The target is the OCT domain of the GTPase Obg from Clostridioides difficile.

Target sequence: YRPELDIGTEEELSIDIEDGVYVVTGKALRRIMYSVNFDDMESLQYFQKAMESQGVFDRLREMGIEDGDVVKIYELEFEFYN

Starting antibody Fv: VH: EVQLVQSGAEVKKPGESLKISCKGSGYTFTFVFIGWVRQMPGKGLEWMGIINPVFSFRRYSPSFQGQVTISADKSITTAYLQWSSLKASDTAMYYCARDESGIGFAYWGQGTLVTVSS VL: DIVMTQTPLSSPVTLGQPASISCRSSQSLVDSDGDNKLSWLQQRPGQPPRLLIYDASNRFSGVPDRFSGSGAGTDFTLKISRVEAEDVGVYYCMQNLNGSYTFGGGTKVEIK

Modelled complex:
């Protein structure tokens, strides 16, 4: 059983650029991160779908993120590629 | 359009090392699961393992655990399959494939033929 | 490991006639959301595999509607309503439950 992740539209996603890094924060996002089992592929796939469906990546694109830019979502850090 | 482009064919001798690559392009998402699949000459498909470097996730089929190393570069655009010491029985076609949001392997590379002979 | 058993091993078919391929798993492929995690792949001669059907019955983008999938739990079927010359190749079922992958042994479809 894996509950659907819900970011809610009233909960603010905040993306700041700090030292060239896109830092993503938000109350709903934090709740999602704490619910993910990083050793379980199905949990990771649900997390990925939730982030996409809630527009996190679209928001990054609107801010002008380019291939190779670094994104940090709490403990998770990676290079962004469209 | 999503594309997975693999490195070219390899002819090797037993005992040699080898690292083959799978480069993705045309992605609309940054989070990808890339698997490796072996097809021995005239045989079916065998899953070897899967990687998502963003989540530090790696899983091997029990048949391939300890036999190969699956890795990715830091930019997460290229995945690798690596042998430290090839055997003649490693002669096969090797495919990379992308698992699209739990759909299973939706996109496939063109394959890399590895021939190991003395 | 989940074992995937395909029948038949070979399916010679008259052009324009239907073909039916069966796949049986050693355990249920239903995930926690109730989806049947079974895919069908086509491999034409000399080409990489191509996804046809996912989650037992969903046709992947660009796949002709003569391909259909059905079944649930442990028993699954791929049907080609009217076999065309381009459908020659080997068809594989694949399970993708819980982050592992197992393929059936393959079914060769050929024109007789």
């Amino acid at each position: 059983y894996r509950p659907e992740l819900d970011i809610g539209t009233e909960e603010e996603l905040s993306i700041d650029i700090e030292d060239g890094v896109y830092v993503v924060t938000g109350k709903a996002l934090r709740r999602i991160m704490y619910s993910v089992n990083f050793d379980d592929m199905e949990s990771l796939q649900y997390f990925q779908k939730a982030m996409e469906s809630q527009g996190v990546f679209d928001r990054l694109r609107e801010m002008g993120i380019e291939d190779g830019d670094v994104v940090k979502i709490y403990e998770l850090e990676f290079e962004f590629y469209n | 359009e999503v594309q997975l482009v693999q490195s070219g064919a390899e002819v090797k001798k037993p005992g040699e090392s080898l690292k083959i690559s799978c480069k993705g392009s045309g992605y609309t998402f940054t989070f990808v699961f890339i698997g490796w699949v072996r097809q021995m000459p005239g045989k079916g498909l065998e899953w070897m393992g899967i990687i998502n470097p963003v989540f530090s996730f790696r899983r091997y089929s029990p048949s391939f655990q300890g036999q190969v190393t699956i890795s990715a570069d830091k930019s997460i655009t290229t995945a690798y399959l690596q042998w430290s010491s090839l055997k003649a029985s490693d002669t096969a076609m090797y495919y990379c494939a992308r698992d699209e949001s739990g759909i299973g392997f939706a996109y496939w590379g063109q394959g890399t033929l590895v021939t190991v002979s003395s | 490991d989940i074992v995937m058993t395909q029948t038949p091993l070979s399916s010679p078919v008259t052009l324009g006639q239907p073909a039916s391929i069966s796949c049986r798993s050693s355990q249920s492929l239903v995930d926690s959301d109730g989806d049947n995690k079974l895919s069908w792949l086509q491999q034409r001669p000399g080409q990489p595999p191509r996804l046809l059907i996912y989650d037992a019955s969903n046709r992947f983008s660009g796949v002709p509607d003569r391909f259909s999938g059905s079944g649930a739990g442990t028993d699954f079927t791929l049907k080609i309503s009217r076999v065309e010359a381009e459908d020659v190749g080997v068809y594989y079922c694949m399970q993708n439950l819980n982050g592992s992958y197992t393929f059936g042994g393959g079914t060769k479809v050929e024109i007789k």

All structures and binding outcomes here are computer predictions, not measurements.

## Variant 1: heavy-chain F57K and E100Y

The binder takes F57K in CDR-H2 and E100Y in CDR-H3 (numbering each chain sequentially), with no net effect on predicted binding. One substitution adds a positive charge and the other removes a negative one. Neither this variant nor the starting design can be placed reliably on the target, so there are no contacts to compare. The start remains the baseline.

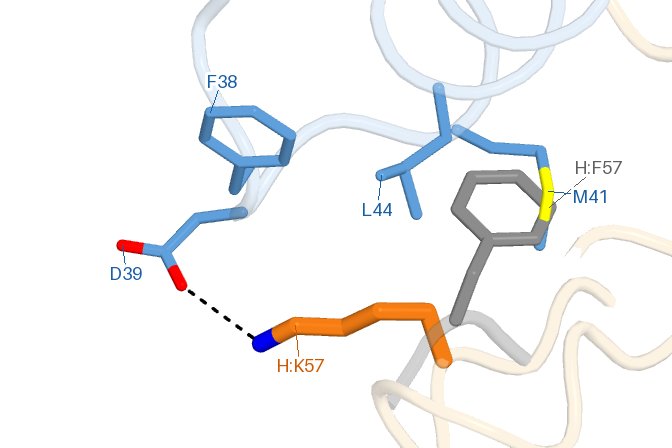
Heavy-chain F57K, with the old binder laid onto the new pose, the old side chain gray, the new one orange and target F38, D39, M41 and L44 blue. Dashes in these pictures mark polar contacts in a single prediction; some don't hold up in repeat predictions, and the text doesn't count them.

## Variant 2: heavy-chain E100Y

With E100Y alone, the binder is expected to grip about as tightly as the baseline. Trading the acid for an aromatic ring leaves the binding geometry unresolved, and the substitution is not kept.

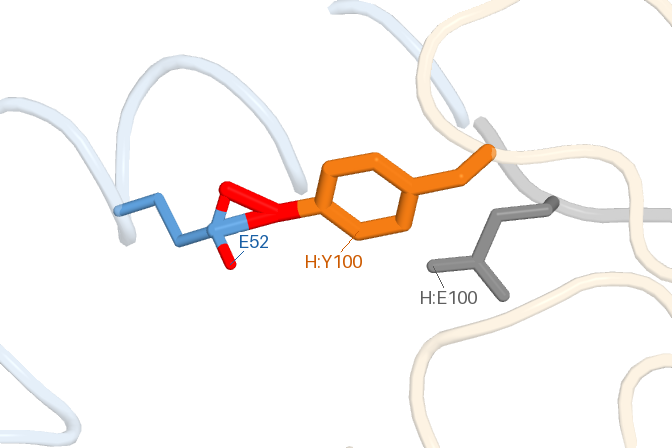
Heavy-chain E100Y with target E52.

## Variant 3: heavy-chain F31L

The prediction places F31L, in CDR-H1, below the baseline. Leucine is still hydrophobic, so the ring's size or shape may matter, though no dependable contacts confirm it.

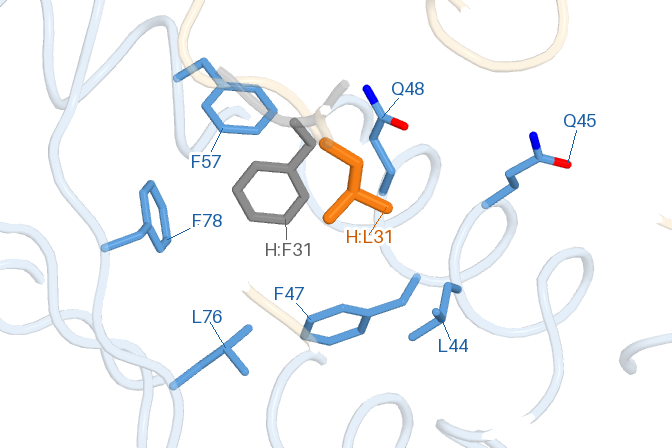
Heavy-chain F31L with target F47, Q48, F57 and F78.

## Variant 4: heavy-chain F57K

With only F57K in place, modelled binding is about the same. The lysine alone does not settle the binder into a clear orientation, and the baseline stands.

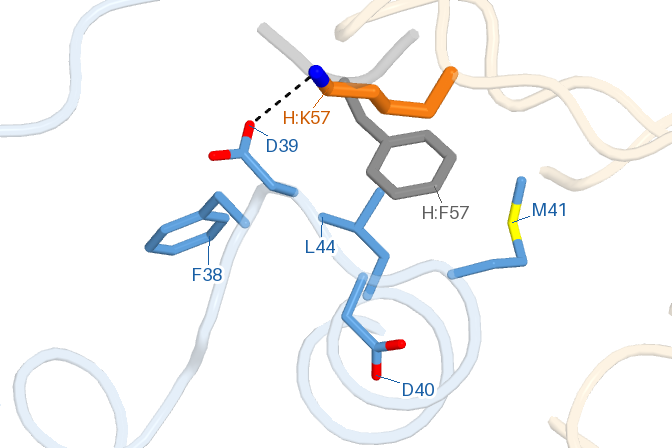
Heavy-chain F57K with target F38, D39, M41 and L44.

## Variant 5: heavy-chain S101G

Upon S101G in CDR-H3, the complex is predicted to form slightly less readily. Losing a hydroxyl or loosening the loop could be responsible, but the structures are too uncertain to say.

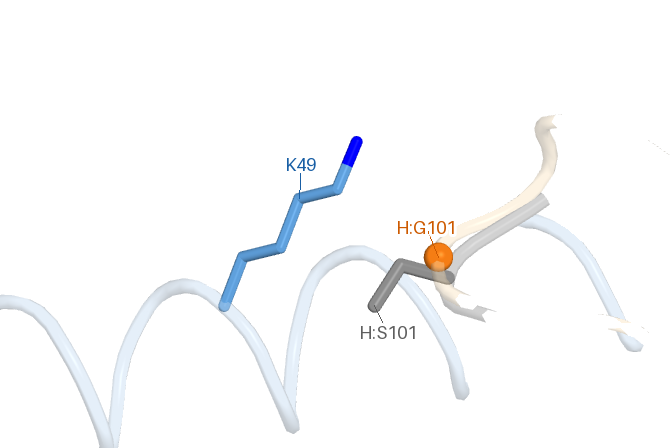
Heavy-chain S101G with target K49.

## Variant 6: heavy-chain F57K and R58T

F57K is paired with its CDR-H2 neighbor R58T, and a slight gain in predicted binding follows. The binder now has a credible position on the target. Heavy-chain K57 forms a salt bridge with target loop residue D39 and rests against target L44, a good use of lysine's charged tip and greasy stem. Heavy-chain T58 only grazes target M41.

Since F57K alone is neutral, R58T appears to contribute, at least alongside the lysine, although its marginal contact does not explain how. Both substitutions enter the baseline.

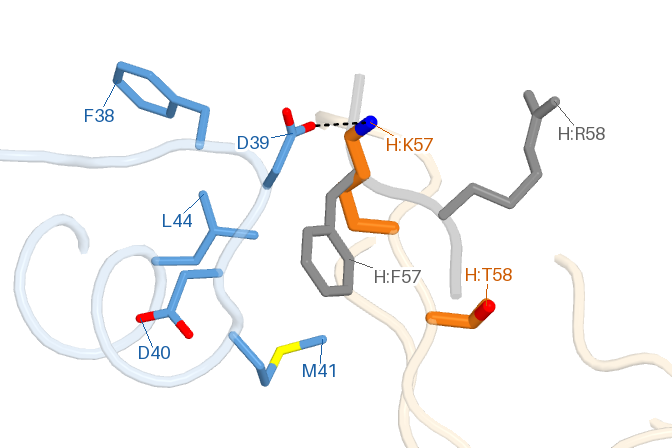
Heavy-chain F57K and R58T with target D39, M41 and L44.

## Variant 7: heavy-chain T28F and I50L

Once T28F and I50L are made, the predicted grip is looser than the baseline's. Beforehand, T28 in CDR-H1 hydrogen-bonds to target R61 and touches target F80, while I50 in CDR-H2 sits against target M41. Afterward the placement is unreliable. Either the lost hydroxyl or the altered branching could matter, and this pair cannot separate them.

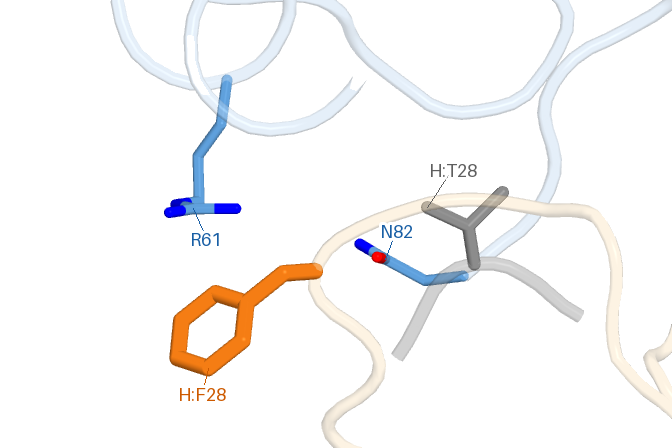
Heavy-chain T28F with target R61 and N82, the old binder laid onto the new pose.

## Variant 8: heavy-chain F33S

F33S ranks below the baseline in computed binding. This CDR-H1 ring lies across the target's helical residues M41, L44, Q45 and Q48. Serine is probably too small and polar to cover that surface, and no clear binding mode remains.

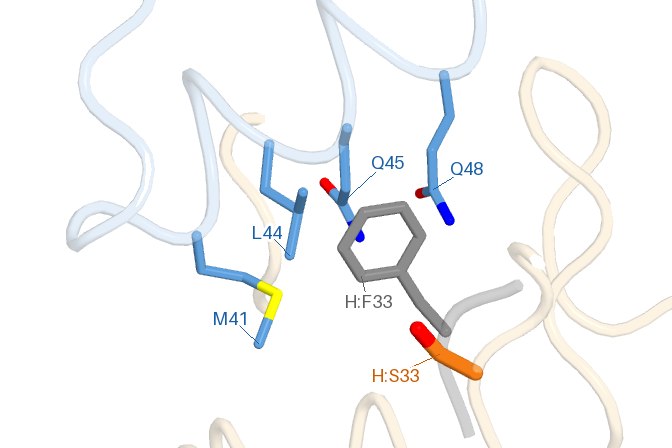
Heavy-chain F33S with target M41, L44, Q45 and Q48.

## Variant 9: heavy-chain F31N and K57A

With F31N and K57A in place, the binder is predicted to bind worse. In the baseline, heavy-chain F31 nestles among target F47, Q48, F57 and F78, and its backbone hydrogen-bonds to Q48. The variant removes both that ring and the charge that pairs with target D39, and its orientation becomes uncertain. Either loss could explain the result.

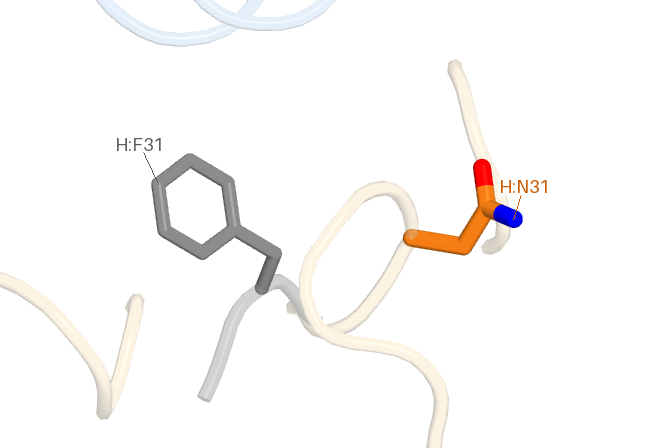
Heavy-chain F31N, the old binder laid onto the new pose, with no target residue close enough to draw.

## Variant 10: heavy-chain F31L

Upon F31L, now on the current baseline, the modelled complex forms less readily. Phenylalanine meets three target aromatics, F47, F57 and F78, whereas the leucine variant has no trustworthy placement. As in variant 3, hydrophobicity alone seems insufficient.

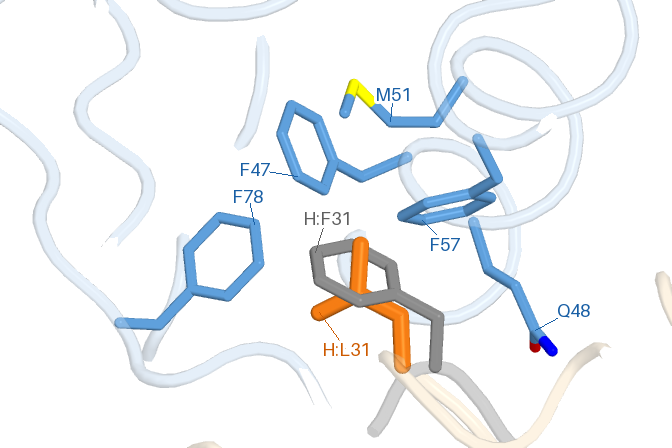
Heavy-chain F31L with target F47, Q48, M51, F57 and F78.

## Variant 11: heavy-chain F31H

The substitution is F31H, and predicted binding is probably impaired. Histidine keeps a flat ring, but a smaller, more polar one that may suit the target's aromatic cluster poorly. Its own contacts cannot be assigned with confidence.

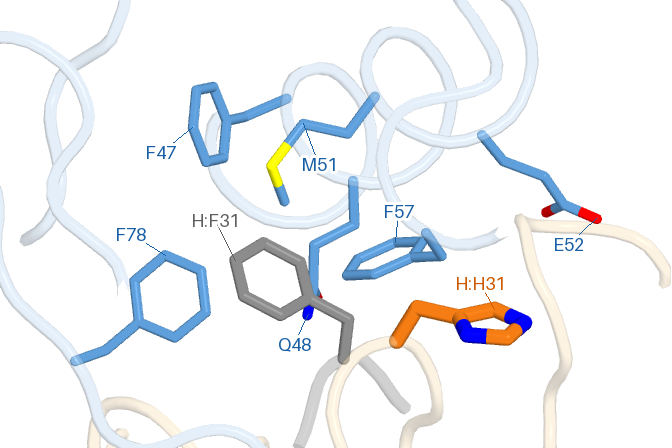
Heavy-chain F31H with target F47, M51, F57 and F78.

## Variant 12: heavy-chain S101K and light-chain Y101T

Once heavy-chain S101K and light-chain Y101T are made, the binder is expected to hold the target more loosely. In the baseline, the serine hydrogen-bonds to target E52 and the CDR-L3 tyrosine to target Q45. The variant has no settled geometry. Threonine may fall short of Q45, or lysine may fit poorly despite the nearby acid.

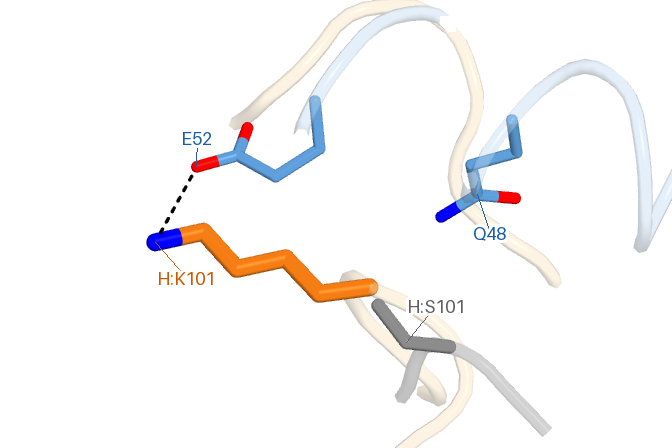
Heavy-chain S101K with target Q48 and E52.

## Variant 13: heavy-chain V32L and V54M

V32L with V54M probably falls below the baseline in predicted binding. V32 in CDR-H1 hardly reaches target Q48, while V54 in CDR-H2 leans on target strand residue F78. Both replacements are larger, so crowding is possible, but the new complex is too uncertain to implicate either.

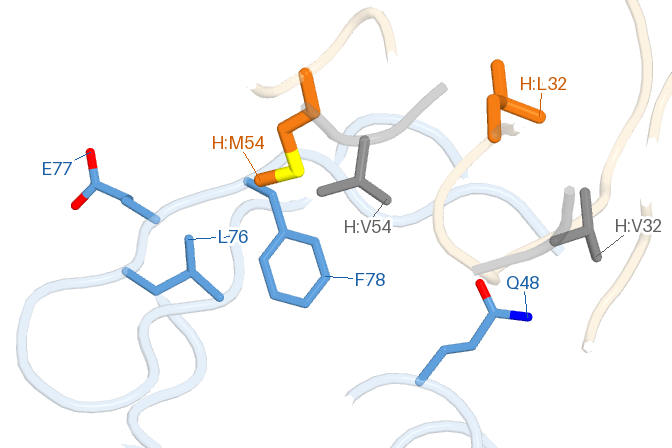
Heavy-chain V32L and V54M with target Q48, L76, E77 and F78.

## Variant 14: heavy-chain T30L

With T30L in place, computed binding is worse. T30 in CDR-H1 touches target F78, hydrogen-bonds to the backbone of target E79 and Y81, and also pairs its own backbone with Y81. Leucine has no hydroxyl to offer those backbone groups, which may be why the binder loses its defined position.

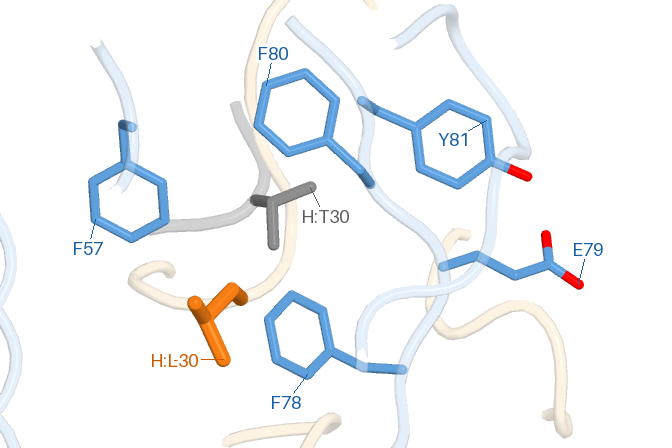
Heavy-chain T30L with target F78, E79, F80 and Y81.

## Variant 15: heavy-chain N52L

Upon N52L in CDR-H2, the complex is predicted to form far more readily. Both the old and new side chains lie against target L44, so the partner stays the same while the chemistry changes. Burying a polar amide against a hydrocarbon costs hydrogen bonds to water, and the similarly sized leucine likely avoids that penalty. Elsewhere, the backbone of heavy-chain S101 gains a hydrogen bond to target Q48. N52L joins the baseline.

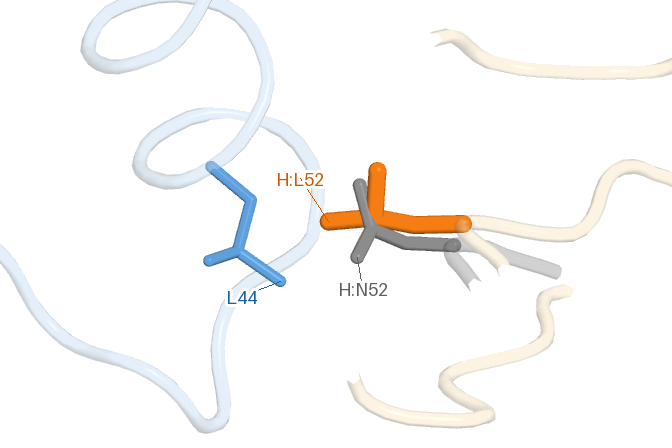
Heavy-chain N52L with target L44.

## Variant 16: heavy-chain E100R and light-chain N98H

The binder takes heavy-chain E100R and light-chain N98H, with no net change in predicted binding. Arginine removes a like-charge pairing with target E52 but scarcely contacts it. The CDR-L3 histidine keeps asparagine's contact with target E42 and adds a hydrogen bond to it.

Elsewhere, heavy-chain F29 picks up target Y81, while heavy-chain T30 shifts its packing from target Y81 to F78 and bonds to the E79 backbone. Light-chain G99 loses its backbone hydrogen bond to target Q45. Gains and losses may cancel, and neither substitution is kept.

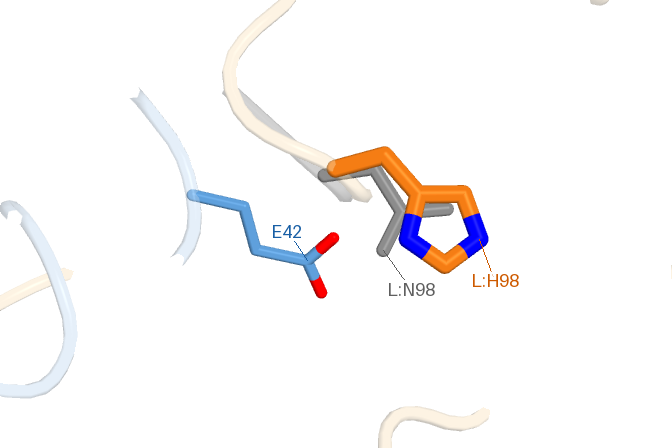
Light-chain N98H with target E42.

## Variant 17: heavy-chain K57A and D99K

Once K57A and D99K are made, the expected grip is far looser. Alanine gives up lysine's salt bridge to target D39 and the stem that meets target L44. D99K reverses a CDR-H3 charge that only brushes target Q45, though it might affect the loop's shape. No reliable placement survives. Both variants containing K57A lose ground, but neither isolates it.

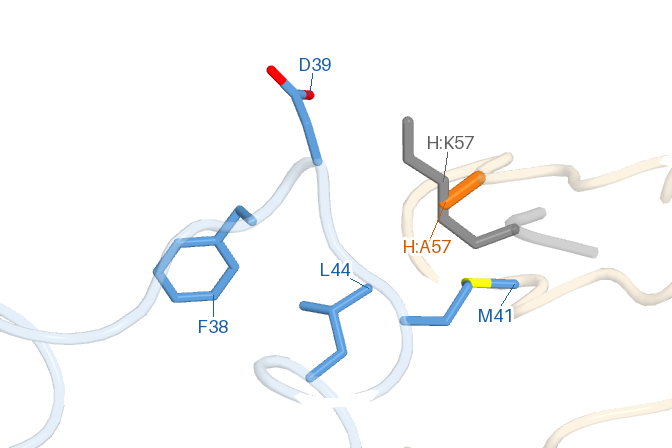
Heavy-chain K57A with target F38, D39, M41 and L44.

## Variant 18: heavy-chain F31L and S101G

The prediction puts F31L with S101G far below the baseline. Leucine still reaches target F47, M51 and F57, but loses phenylalanine's contacts with Q48 and F78. Glycine keeps the backbone hydrogen bond to target Q48 and loses serine's contact with target K49.

Heavy-chain D99 and G102 gain backbone hydrogen bonds to target Q48, and heavy-chain E100 comes against target E52, apparently without making up for the lost packing. Each substitution is unfavorable alone on an earlier baseline, so both may contribute.

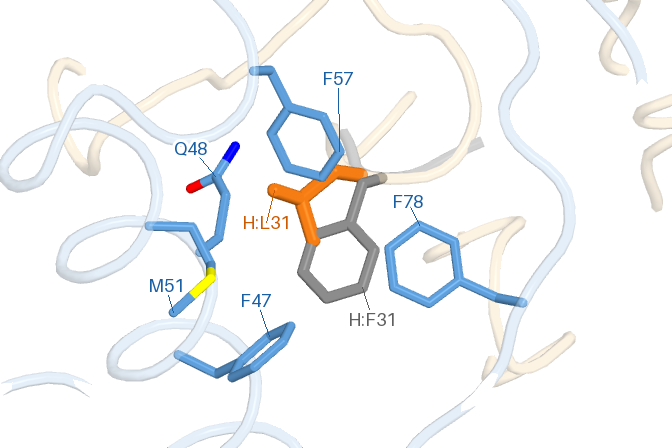
Heavy-chain F31L with target F47, Q48, M51, F57 and F78.

## Variant 19: heavy-chain T28W

With T28W in place, the binder is predicted to bind slightly better. Tryptophan keeps threonine's contacts with target F57 and F80 and also reaches target L60. The hydrogen bond to target R61 goes, while the residue's backbone gains one to target N82. Broader hydrophobic coverage plausibly gives the small edge, and T28W is carried forward. It also suggests that the lost hydroxyl alone does not explain variant 7.

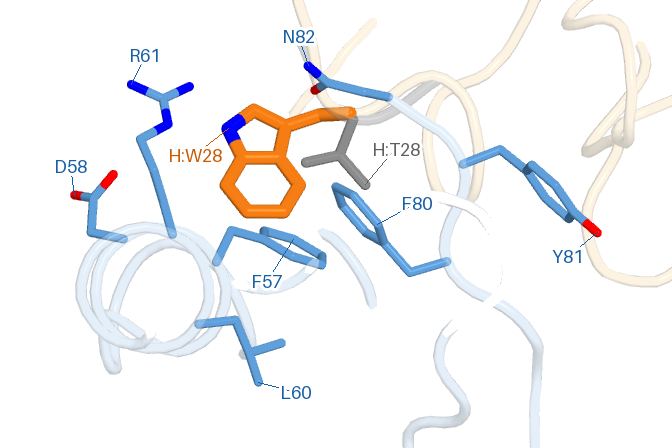
Heavy-chain T28W with target F57, L60, R61, F80 and N82.

## What the predictions favor

The best design of the series carries heavy-chain T28W, N52L, F57K and R58T. Its predicted binding is far better than the start's, with moderate confidence in the modelled interface.

Final sequence: VH: EVQLVQSGAEVKKPGESLKISCKGSGYWFTFVFIGWVRQMPGKGLEWMGIILPVFSKTRYSPSFQGQVTISADKSITTAYLQWSSLKASDTAMYYCARDESGIGFAYWGQGTLVTVSS VL: DIVMTQTPLSSPVTLGQPASISCRSSQSLVDSDGDNKLSWLQQRPGQPPRLLIYDASNRFSGVPDRFSGSGAGTDFTLKISRVEAEDVGVYYCMQNLNGSYTFGGGTKVEIK

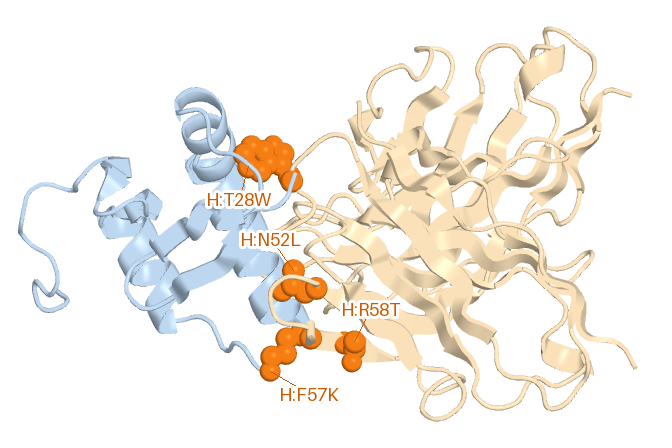
The whole final complex, with the target pale blue, the binder pale orange and the side chains that differ from the start as orange spheres.

The predictions favor a binder whose CDR-H1 and CDR-H2 cover the hydrophobic surface of the target's helices and strand. On the heavy chain, that means phenylalanine at 31 for target F47, M51, F57 and F78, and phenylalanine at 33 across target M41, L44, Q45 and Q48. Leucine at 52, against target L44, gives the clearest single gain. Tryptophan at 28, reaching target L60, adds a little.

Around this core, the predictions favor matched polar groups: heavy-chain T30 at the backbone of target Y81, heavy-chain S101 by target Q48 and E52, and heavy-chain K57, accompanied by T58, opposite target D39. Light-chain Y101 hydrogen-bonds to target Q45, and light-chain D33 and D35 form salt bridges with target K49, although no variant isolates their value.

The changes to avoid are smaller or more polar side chains at heavy-chain 31 and 33, leucine at 30 and, more mildly, glycine at 101. Removing heavy-chain K57, reversing the charge of heavy-chain D99 and, less certainly, enlarging heavy-chain V32 and V54 also look unfavorable, though that evidence comes only from paired substitutions.